# Designing a nanobody against a DUF448 domain-containing protein

Target, a DUF448 domain-containing protein from Mollicutes: MKHTPLRTCLITREKLPKNQLLRIVKTKDQGVIFDSTGKMNGRGAYIKNDIKVIKKAKQKKLLSKHFETDVHASLYETLEAMCHDA

Starting nanobody, numbered sequentially along its chain: QVQLVESGGGSVQAGGSLRLSCAASGTTLSSYLMGWFRQAPGKEREGVAALNPGRGSTYYADSVKGRFTVSLDNAKNTVYLQMNSLKPEDTALYYCAAVDLNAPGFYFGGPDSYWGQGTQVTVSA

In silico complex, binder last:
């Protein structure tokens, strides 16, 4: 049985297991991207894997504010596409 | 070498339907996150629909939900966008895009993403 460490959602401030979160990382060379491995080098942030939360982050440009740099709009669209929508 | 070729665009009157196709070569789409994007004149490109073939999950922008359907035909290695109840606001150049789900990091528009050249959809009132 695996116990996944908890991380805080940037948007909701909930502490959730990492497997309920999407990791975004600011890299040196590729900017701000979705980290599918959870292990990419760089400063990371976590967003709850919930379509309403991702849409809020997109609307208010919260990843750009957090990383203090422009975040490509298609990153949010990538997160929406990776979301487990029921 | 991955190549994506869109087809099926054209002109229709409002309320009409079109089916866009995105044929892939150089890879098998089953391991790719697939997306449809559009760009109208003077506007930023926006995501319309996406399909994760491994999970069978789909995403739709609010402006098209209920009217558009994305699907994959594995045998033909082709992604479709069925567009129903078309509105003049749907007028745009439509692009197919793919990113490798096995890459450690990715996003549509990143350096390792693949894009077609687009197919025009025009909806008259």

All structures and effects described here are computer predictions, not measurements.

## CDR3 and the CDR1 and CDR2 loops

What does F to W at position 108, in the binder's CDR3, do? It is predicted to be helpful and becomes the baseline, the best design so far. F108 packs on target T78, while W108 also reaches E77 and A81 and keeps the backbone hydrogen bonds to S74 and T78. The larger ring probably covers more of this helix. Binder Y59 also gains contact with target K55.

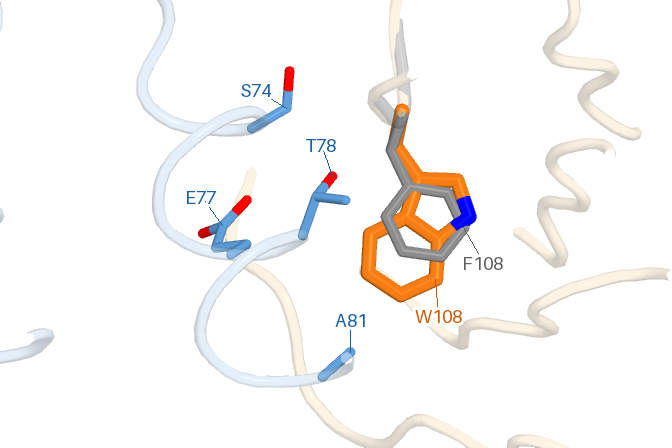
F to W at position 108 beside target S74, E77, T78 and A81, with the old side chain gray, the new one orange and target residues blue. Dashes in these pictures mark polar contacts in a single prediction; the text follows the consensus of the predictions, so the two can differ.

What follows from R to Q at position 55, Y to W at 107 and W to K at 108? The combination is expected to hurt badly, and no reliable pose emerges. In the baseline, binder R55 hydrogen-bonds to target H84 and the M82 backbone, and Y107 rests on I33, H72, L75 and T78. Removing the ring at 108 may contribute, but no mutation is isolated.

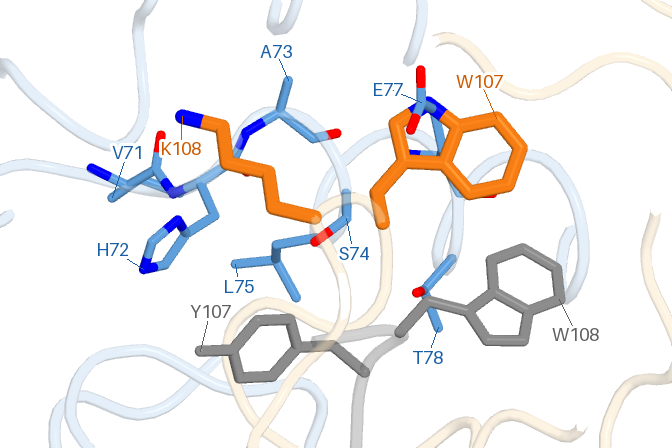
Y to W at 107 and W to K at 108, laid onto the earlier pose, near target H72, L75, E77 and T78.

How does L to W at position 33, in CDR1, fare? It is predicted to be very harmful. Binder L33 sits against target A81 and M82, and with tryptophan the complex cannot be placed confidently. The space probably suits a medium-sized hydrophobic side chain.

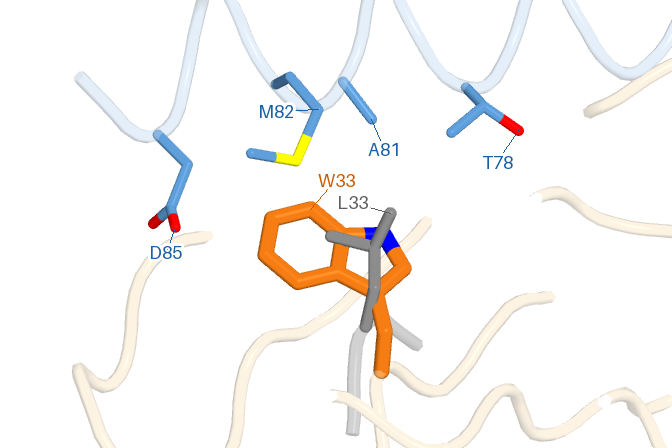
L to W at position 33, with target T78, A81, M82 and D85.

What about A to S at position 103, P to G at 104 and W to Y at 108? Together they are expected to hurt. Binder position 103 loses its backbone hydrogen bond to target S36, and G104 keeps its bonds to S36 but gives up proline's packing on M40. Y108 retains tryptophan's contacts, while Y59 leaves target K55. A floppier loop is one possible cause.

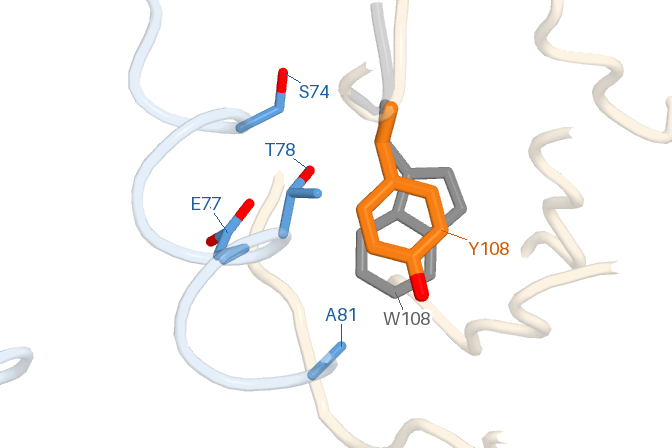
W to Y at position 108, with target S74, E77, T78 and A81.

What happens with M to V at position 34, Y to E at 107 and W to F at 108? This step is predicted to be harmless, with no real gain, so the baseline stays. Binder position 34 has no steady target contact either way. E107 leaves target H72 but hydrogen-bonds to S74 and the L75 backbone, while F108 loses the bond to S74. The new polar contacts may offset the losses.

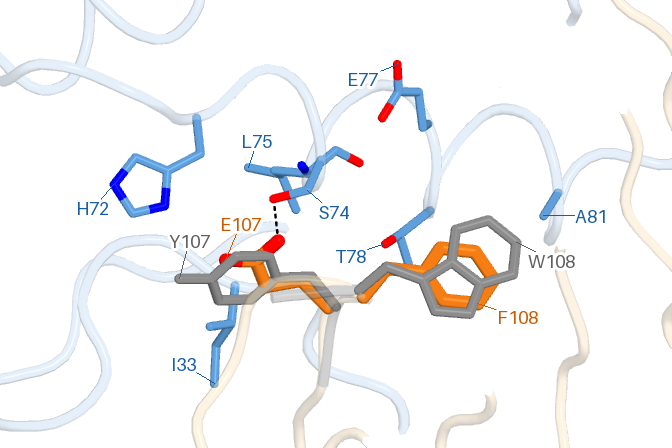
Y to E at 107 and W to F at 108, with target I33, S74, L75 and T78 among the residues drawn.

## Along the CDR3 loop

What is the effect of G to M at position 105? It is expected to hurt severely. Binder G105 only brushes target I33, F34, S36 and M40, yet methionine leaves no credible pose. There may be little room here, or the loop may need a backbone shape that glycine adopts easily.

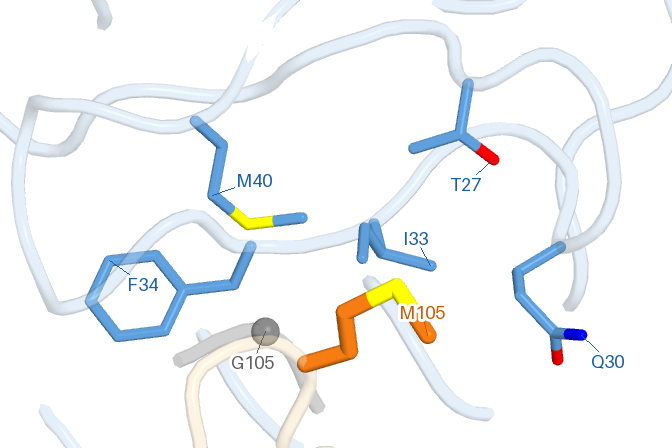
G to M at position 105, with target T27, Q30, I33, F34 and M40.

And G to R at position 105 with W to Y at 108? The pair is predicted to be very harmful, again without a dependable pose. Y108 kept its contacts with the target helix in an earlier step, so suspicion falls on the lost glycine, though this pair cannot prove it.

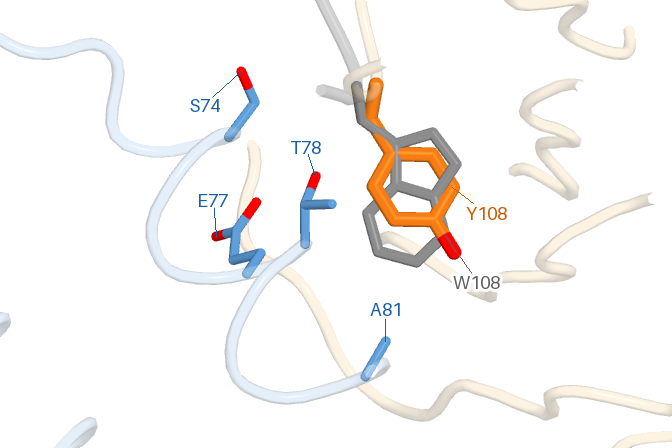
W to Y at position 108, with target S74, E77, T78 and A81.

How do Y to F at position 107, W to Y at 108 and G to A at 109 perform? They are expected to hurt greatly. Binder F107 keeps tyrosine's packing and adds target S74, and A109, like glycine, only grazes the target. Y108 loses the backbone bond to S74, and Y59 loses target K55. These modest shifts do not explain so large a drop.

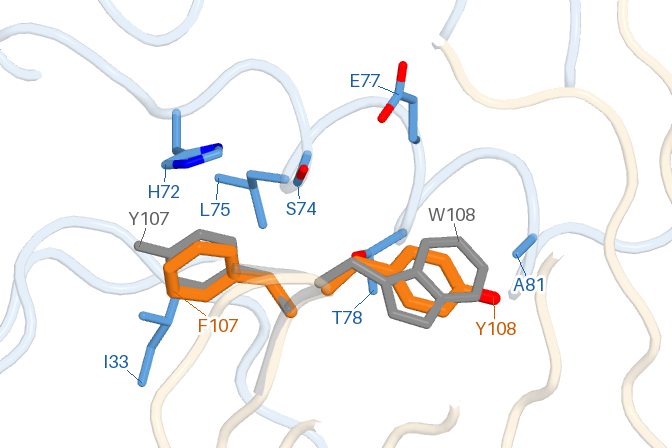
Y to F at 107 and W to Y at 108, with target I33, H72, S74, L75, E77, T78 and A81.

What comes of Y to S at position 32, in CDR1, with A to L at 103? The pair is predicted to be helpful, and both mutations enter the baseline. Binder position 32 has no steady target contact before or after, and L103 makes the same backbone hydrogen bond to target S36 as alanine. The contacts do not explain the gain, and neither mutation can be credited alone.

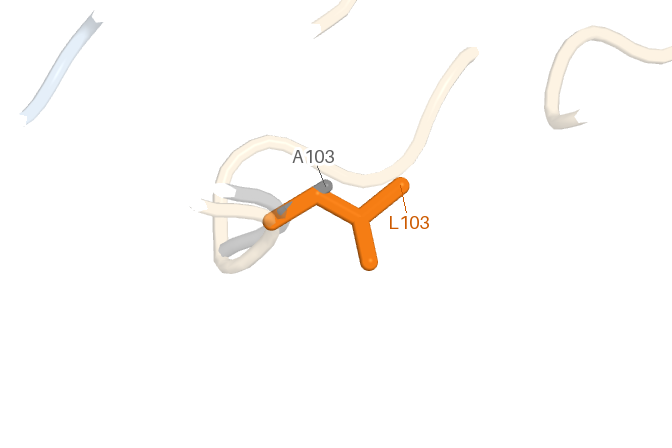
A to L at position 103, with no target residue close enough to be drawn.

What does F to M at position 106 do? A strongly harmful effect is predicted. Binder F106 packs on target F34, S36, T78 and M82, bridging a strand and a helix. M106 keeps the backbone hydrogen bond with F34 and packs on F34 and M82, but loses S36 and T78. A flexible chain apparently fills this site less well than a flat ring.

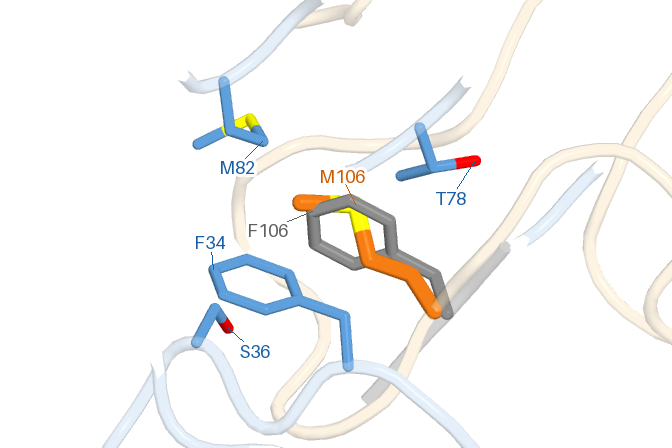
F to M at position 106, with target F34, S36, T78 and M82.

## CDR2 and CDR3 at the target's helices

What follows from R to K at position 55, S to G at 57 and W to D at 108? This step is expected to hurt badly and yields no trustworthy pose. In the baseline, binder R55 contacts target H84, while S57 has no steady partner. Aspartate at 108 would replace a broad ring with a negative charge near target E77, a plausible but unisolated cause.

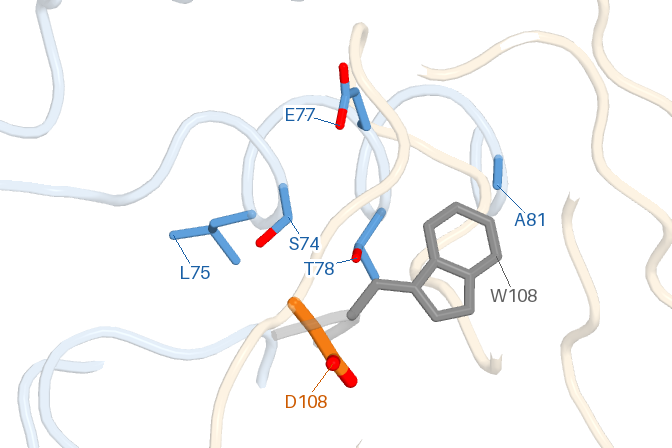
W to D at position 108, laid onto the earlier pose, with target S74, L75, E77, T78 and A81.

How about Y to K at position 59 and Y to D at 107? The pair is predicted to be harmful. Binder Y59 packs on target I51 and E80 and hydrogen-bonds to E80, whereas K59 turns to C83 and forms a salt bridge with D85. D107 hydrogen-bonds to target S74 and the L75 backbone but leaves I33, H72 and T78. The new polar links seem not to repay the lost aromatic packing.

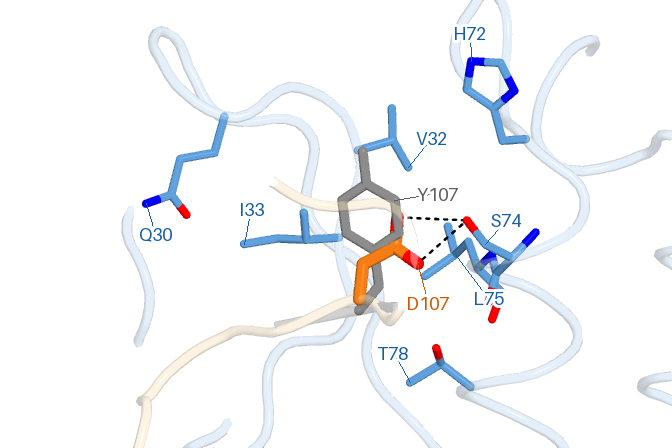
Y to D at position 107, with target I33, H72, S74, L75 and T78 among the residues drawn.

What happens with S to D at position 31, R to Y at 55 and S to A at 113? They are expected to help, and all three join the baseline. Binder positions 31 and 113 make no steady target contact. Y55 packs on target H84 without arginine's hydrogen bond, and a ring may suit that histidine. Yet Y107 loses target H72, and W108 loses A81 and its bond to S74, so the contacts give no clear explanation.

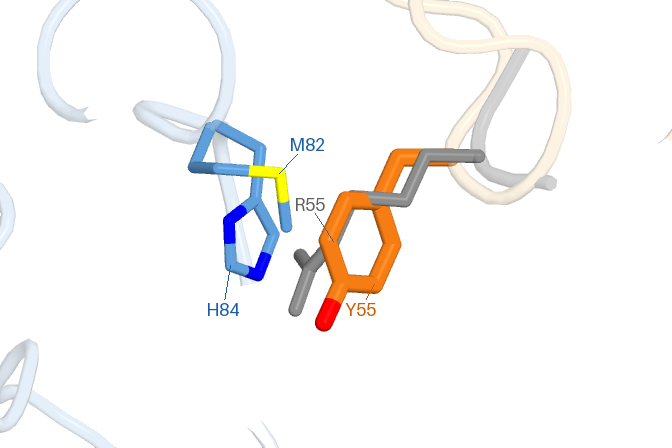
R to Y at position 55, with target M82 and H84.

## CDR3 and its neighbours across strand and helix

What is the result of G to N at position 105 with F to I at 106? It is predicted to be highly harmful. Binder N105 hydrogen-bonds to target Q30 and packs on I33. However, I106 lacks phenylalanine's backbone bond with F34, and both it and Y107 lose target T78. Either mutation could be pulling the loop out of place.

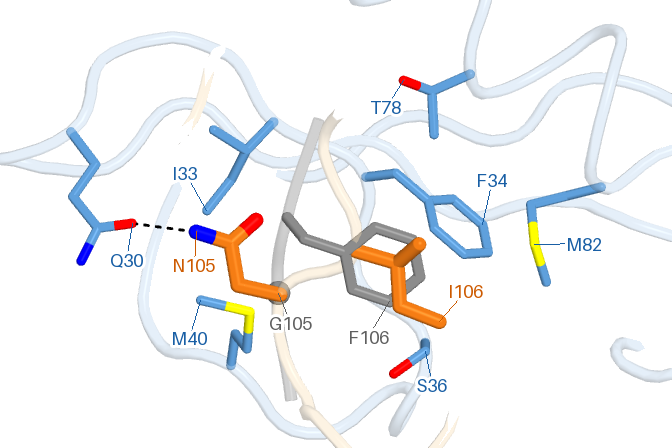
G to N at 105 and F to I at 106, with target Q30, I33, F34, T78 and M82 among the residues drawn.

How do Y to H at position 107 and W to M at 108 fare? They are expected to hurt a great deal. Binder H107 gains target H72 and a hydrogen bond to S74 but loses I33 and T78. M108 keeps only the backbone bond to T78. Binder L33 also leaves target A81 and M82, and G47 loses its bond to E77, suggesting that the nanobody shifts without these large rings.

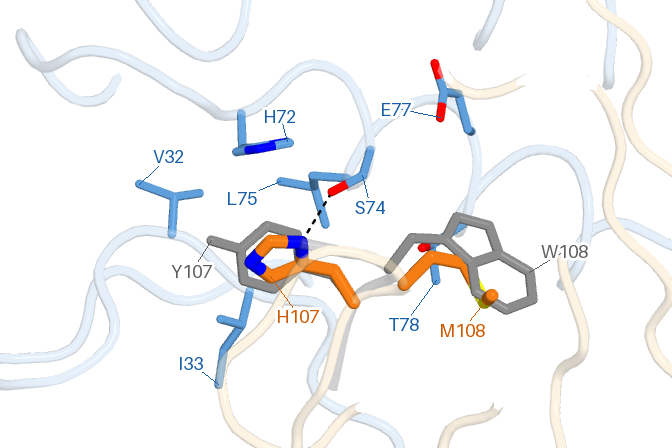
Y to H at 107 and W to M at 108, with target I33, H72, S74, E77 and T78 among the residues drawn.

What about Y to W at position 59, in CDR2? It is predicted to be harmless but no better, and the baseline keeps tyrosine. W59 still packs on target I51 and E80 without the hydrogen bond to E80, while binder Y107 regains H72. Aromatic packing seems to matter more here than that bond.

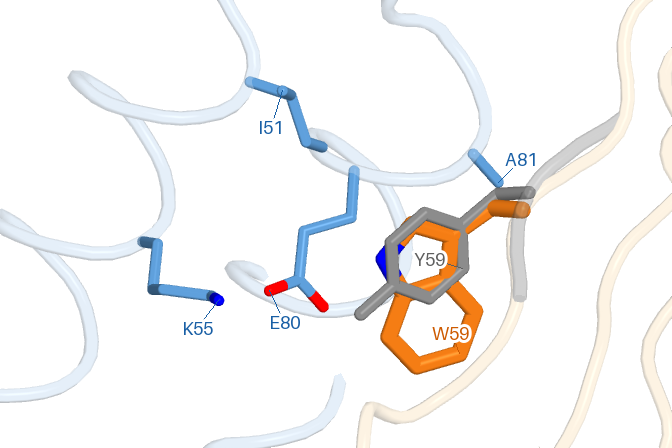
Y to W at position 59, with target I51, K55, E80 and A81.

What does G to R at position 105 do alone? It is expected to hurt sharply. Where glycine makes only light contact, R105 hydrogen-bonds to target Q30 and packs on Q30, I33 and M40, while binder P104 loses M40. The added contacts probably come at the expense of the loop's fit.

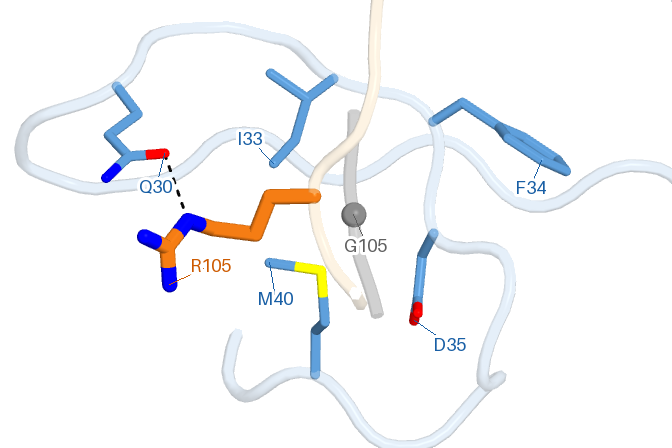
G to R at position 105, with target Q30, I33, F34, D35 and M40.

What comes of L to I at position 33, L to W at 103 and G to Y at 105? The set is predicted to be very harmful, with no convincing pose. It alters the binder's packing on target A81 and M82 and adds bulk near S36. Losing G105 could be enough, given the single mutations there.

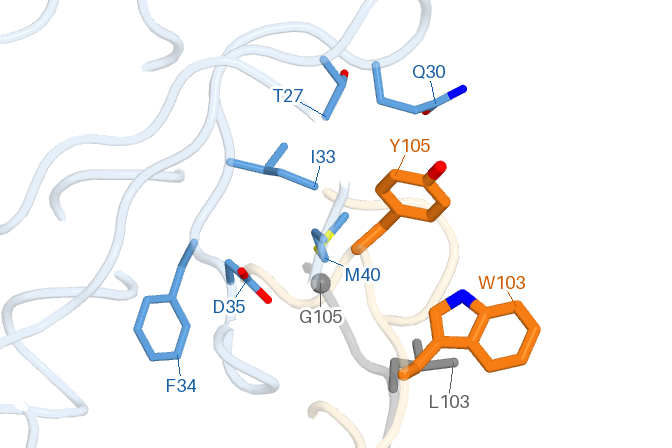
L to W at 103 and G to Y at 105, with target Q30, I33, F34 and M40 among the residues drawn.

How do F to Y at position 106 and G to D at 109 perform? They are expected to hurt badly, and the pose becomes uncertain. Tyrosine adds a hydroxyl to the largely hydrophobic site by target F34 and M82, and aspartate adds bulk and charge where binder G109 makes a backbone hydrogen bond to S74. Either could be responsible.

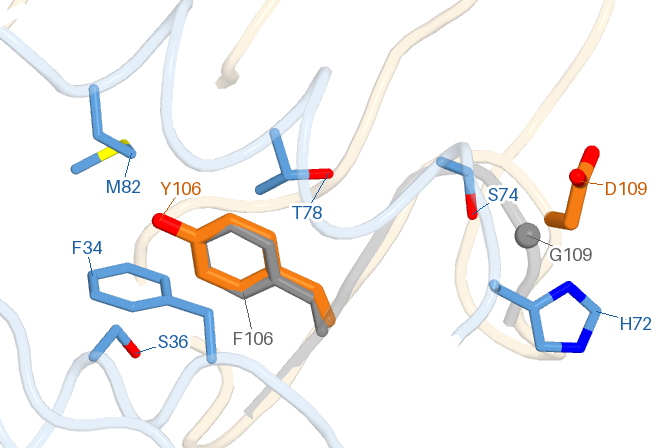
F to Y at 106 and G to D at 109, with target F34, S36, H72, S74, T78 and M82.

## What this target wants from a binder

The best design carries D31, S32, Y55, L103, W108 and A113. It is predicted to be far better than the start, with a confidently modelled interface.

Final nanobody: QVQLVESGGGSVQAGGSLRLSCAASGTTLSDSLMGWFRQAPGKEREGVAALNPGYGSTYYADSVKGRFTVSLDNAKNTVYLQMNSLKPEDTALYYCAAVDLNLPGFYWGGPDAYWGQGTQVTVSA

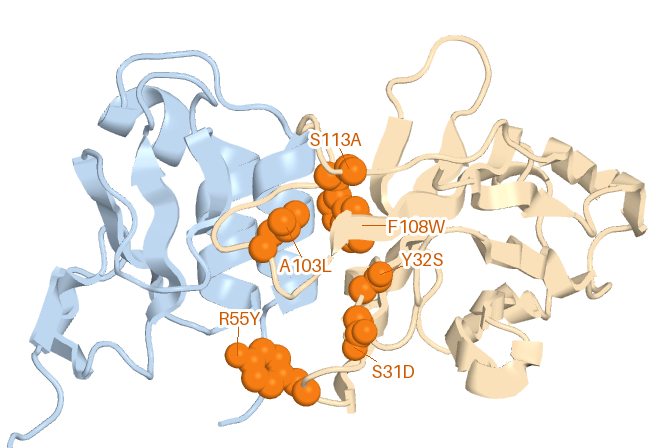
The whole final complex, with the target pale blue, the binder pale orange and side chains that differ from the start as orange spheres.

The predictions favor a CDR3 that spans the target's strand and helix. Binder positions 103, 104 and 106 make backbone hydrogen bonds to target S36 and F34, with proline at 104 also resting on M40. They favor glycine at 105, phenylalanine at 106 between target F34 and M82, and tryptophan at 108 over E77 and T78. Y107 covers target I33 and L75, although glutamate is tolerated there in one combination, and G109 bonds to S74.

Around this core, they favor leucine at binder position 33 against target A81 and M82, and an aromatic ring at 59 against I51 and E80. Y55 on target H84 has support only as part of a group. In the framework, binder F37 and G47 meet target E77, and D62 pairs with target K55, all untested by mutation.

The predictions argue against a side chain at 105, tryptophan at 33 and replacing F106. Every variant with a non-aromatic residue at 108 also fares badly, though each carries other mutations. Extra contacts alone do not ensure a better predicted design.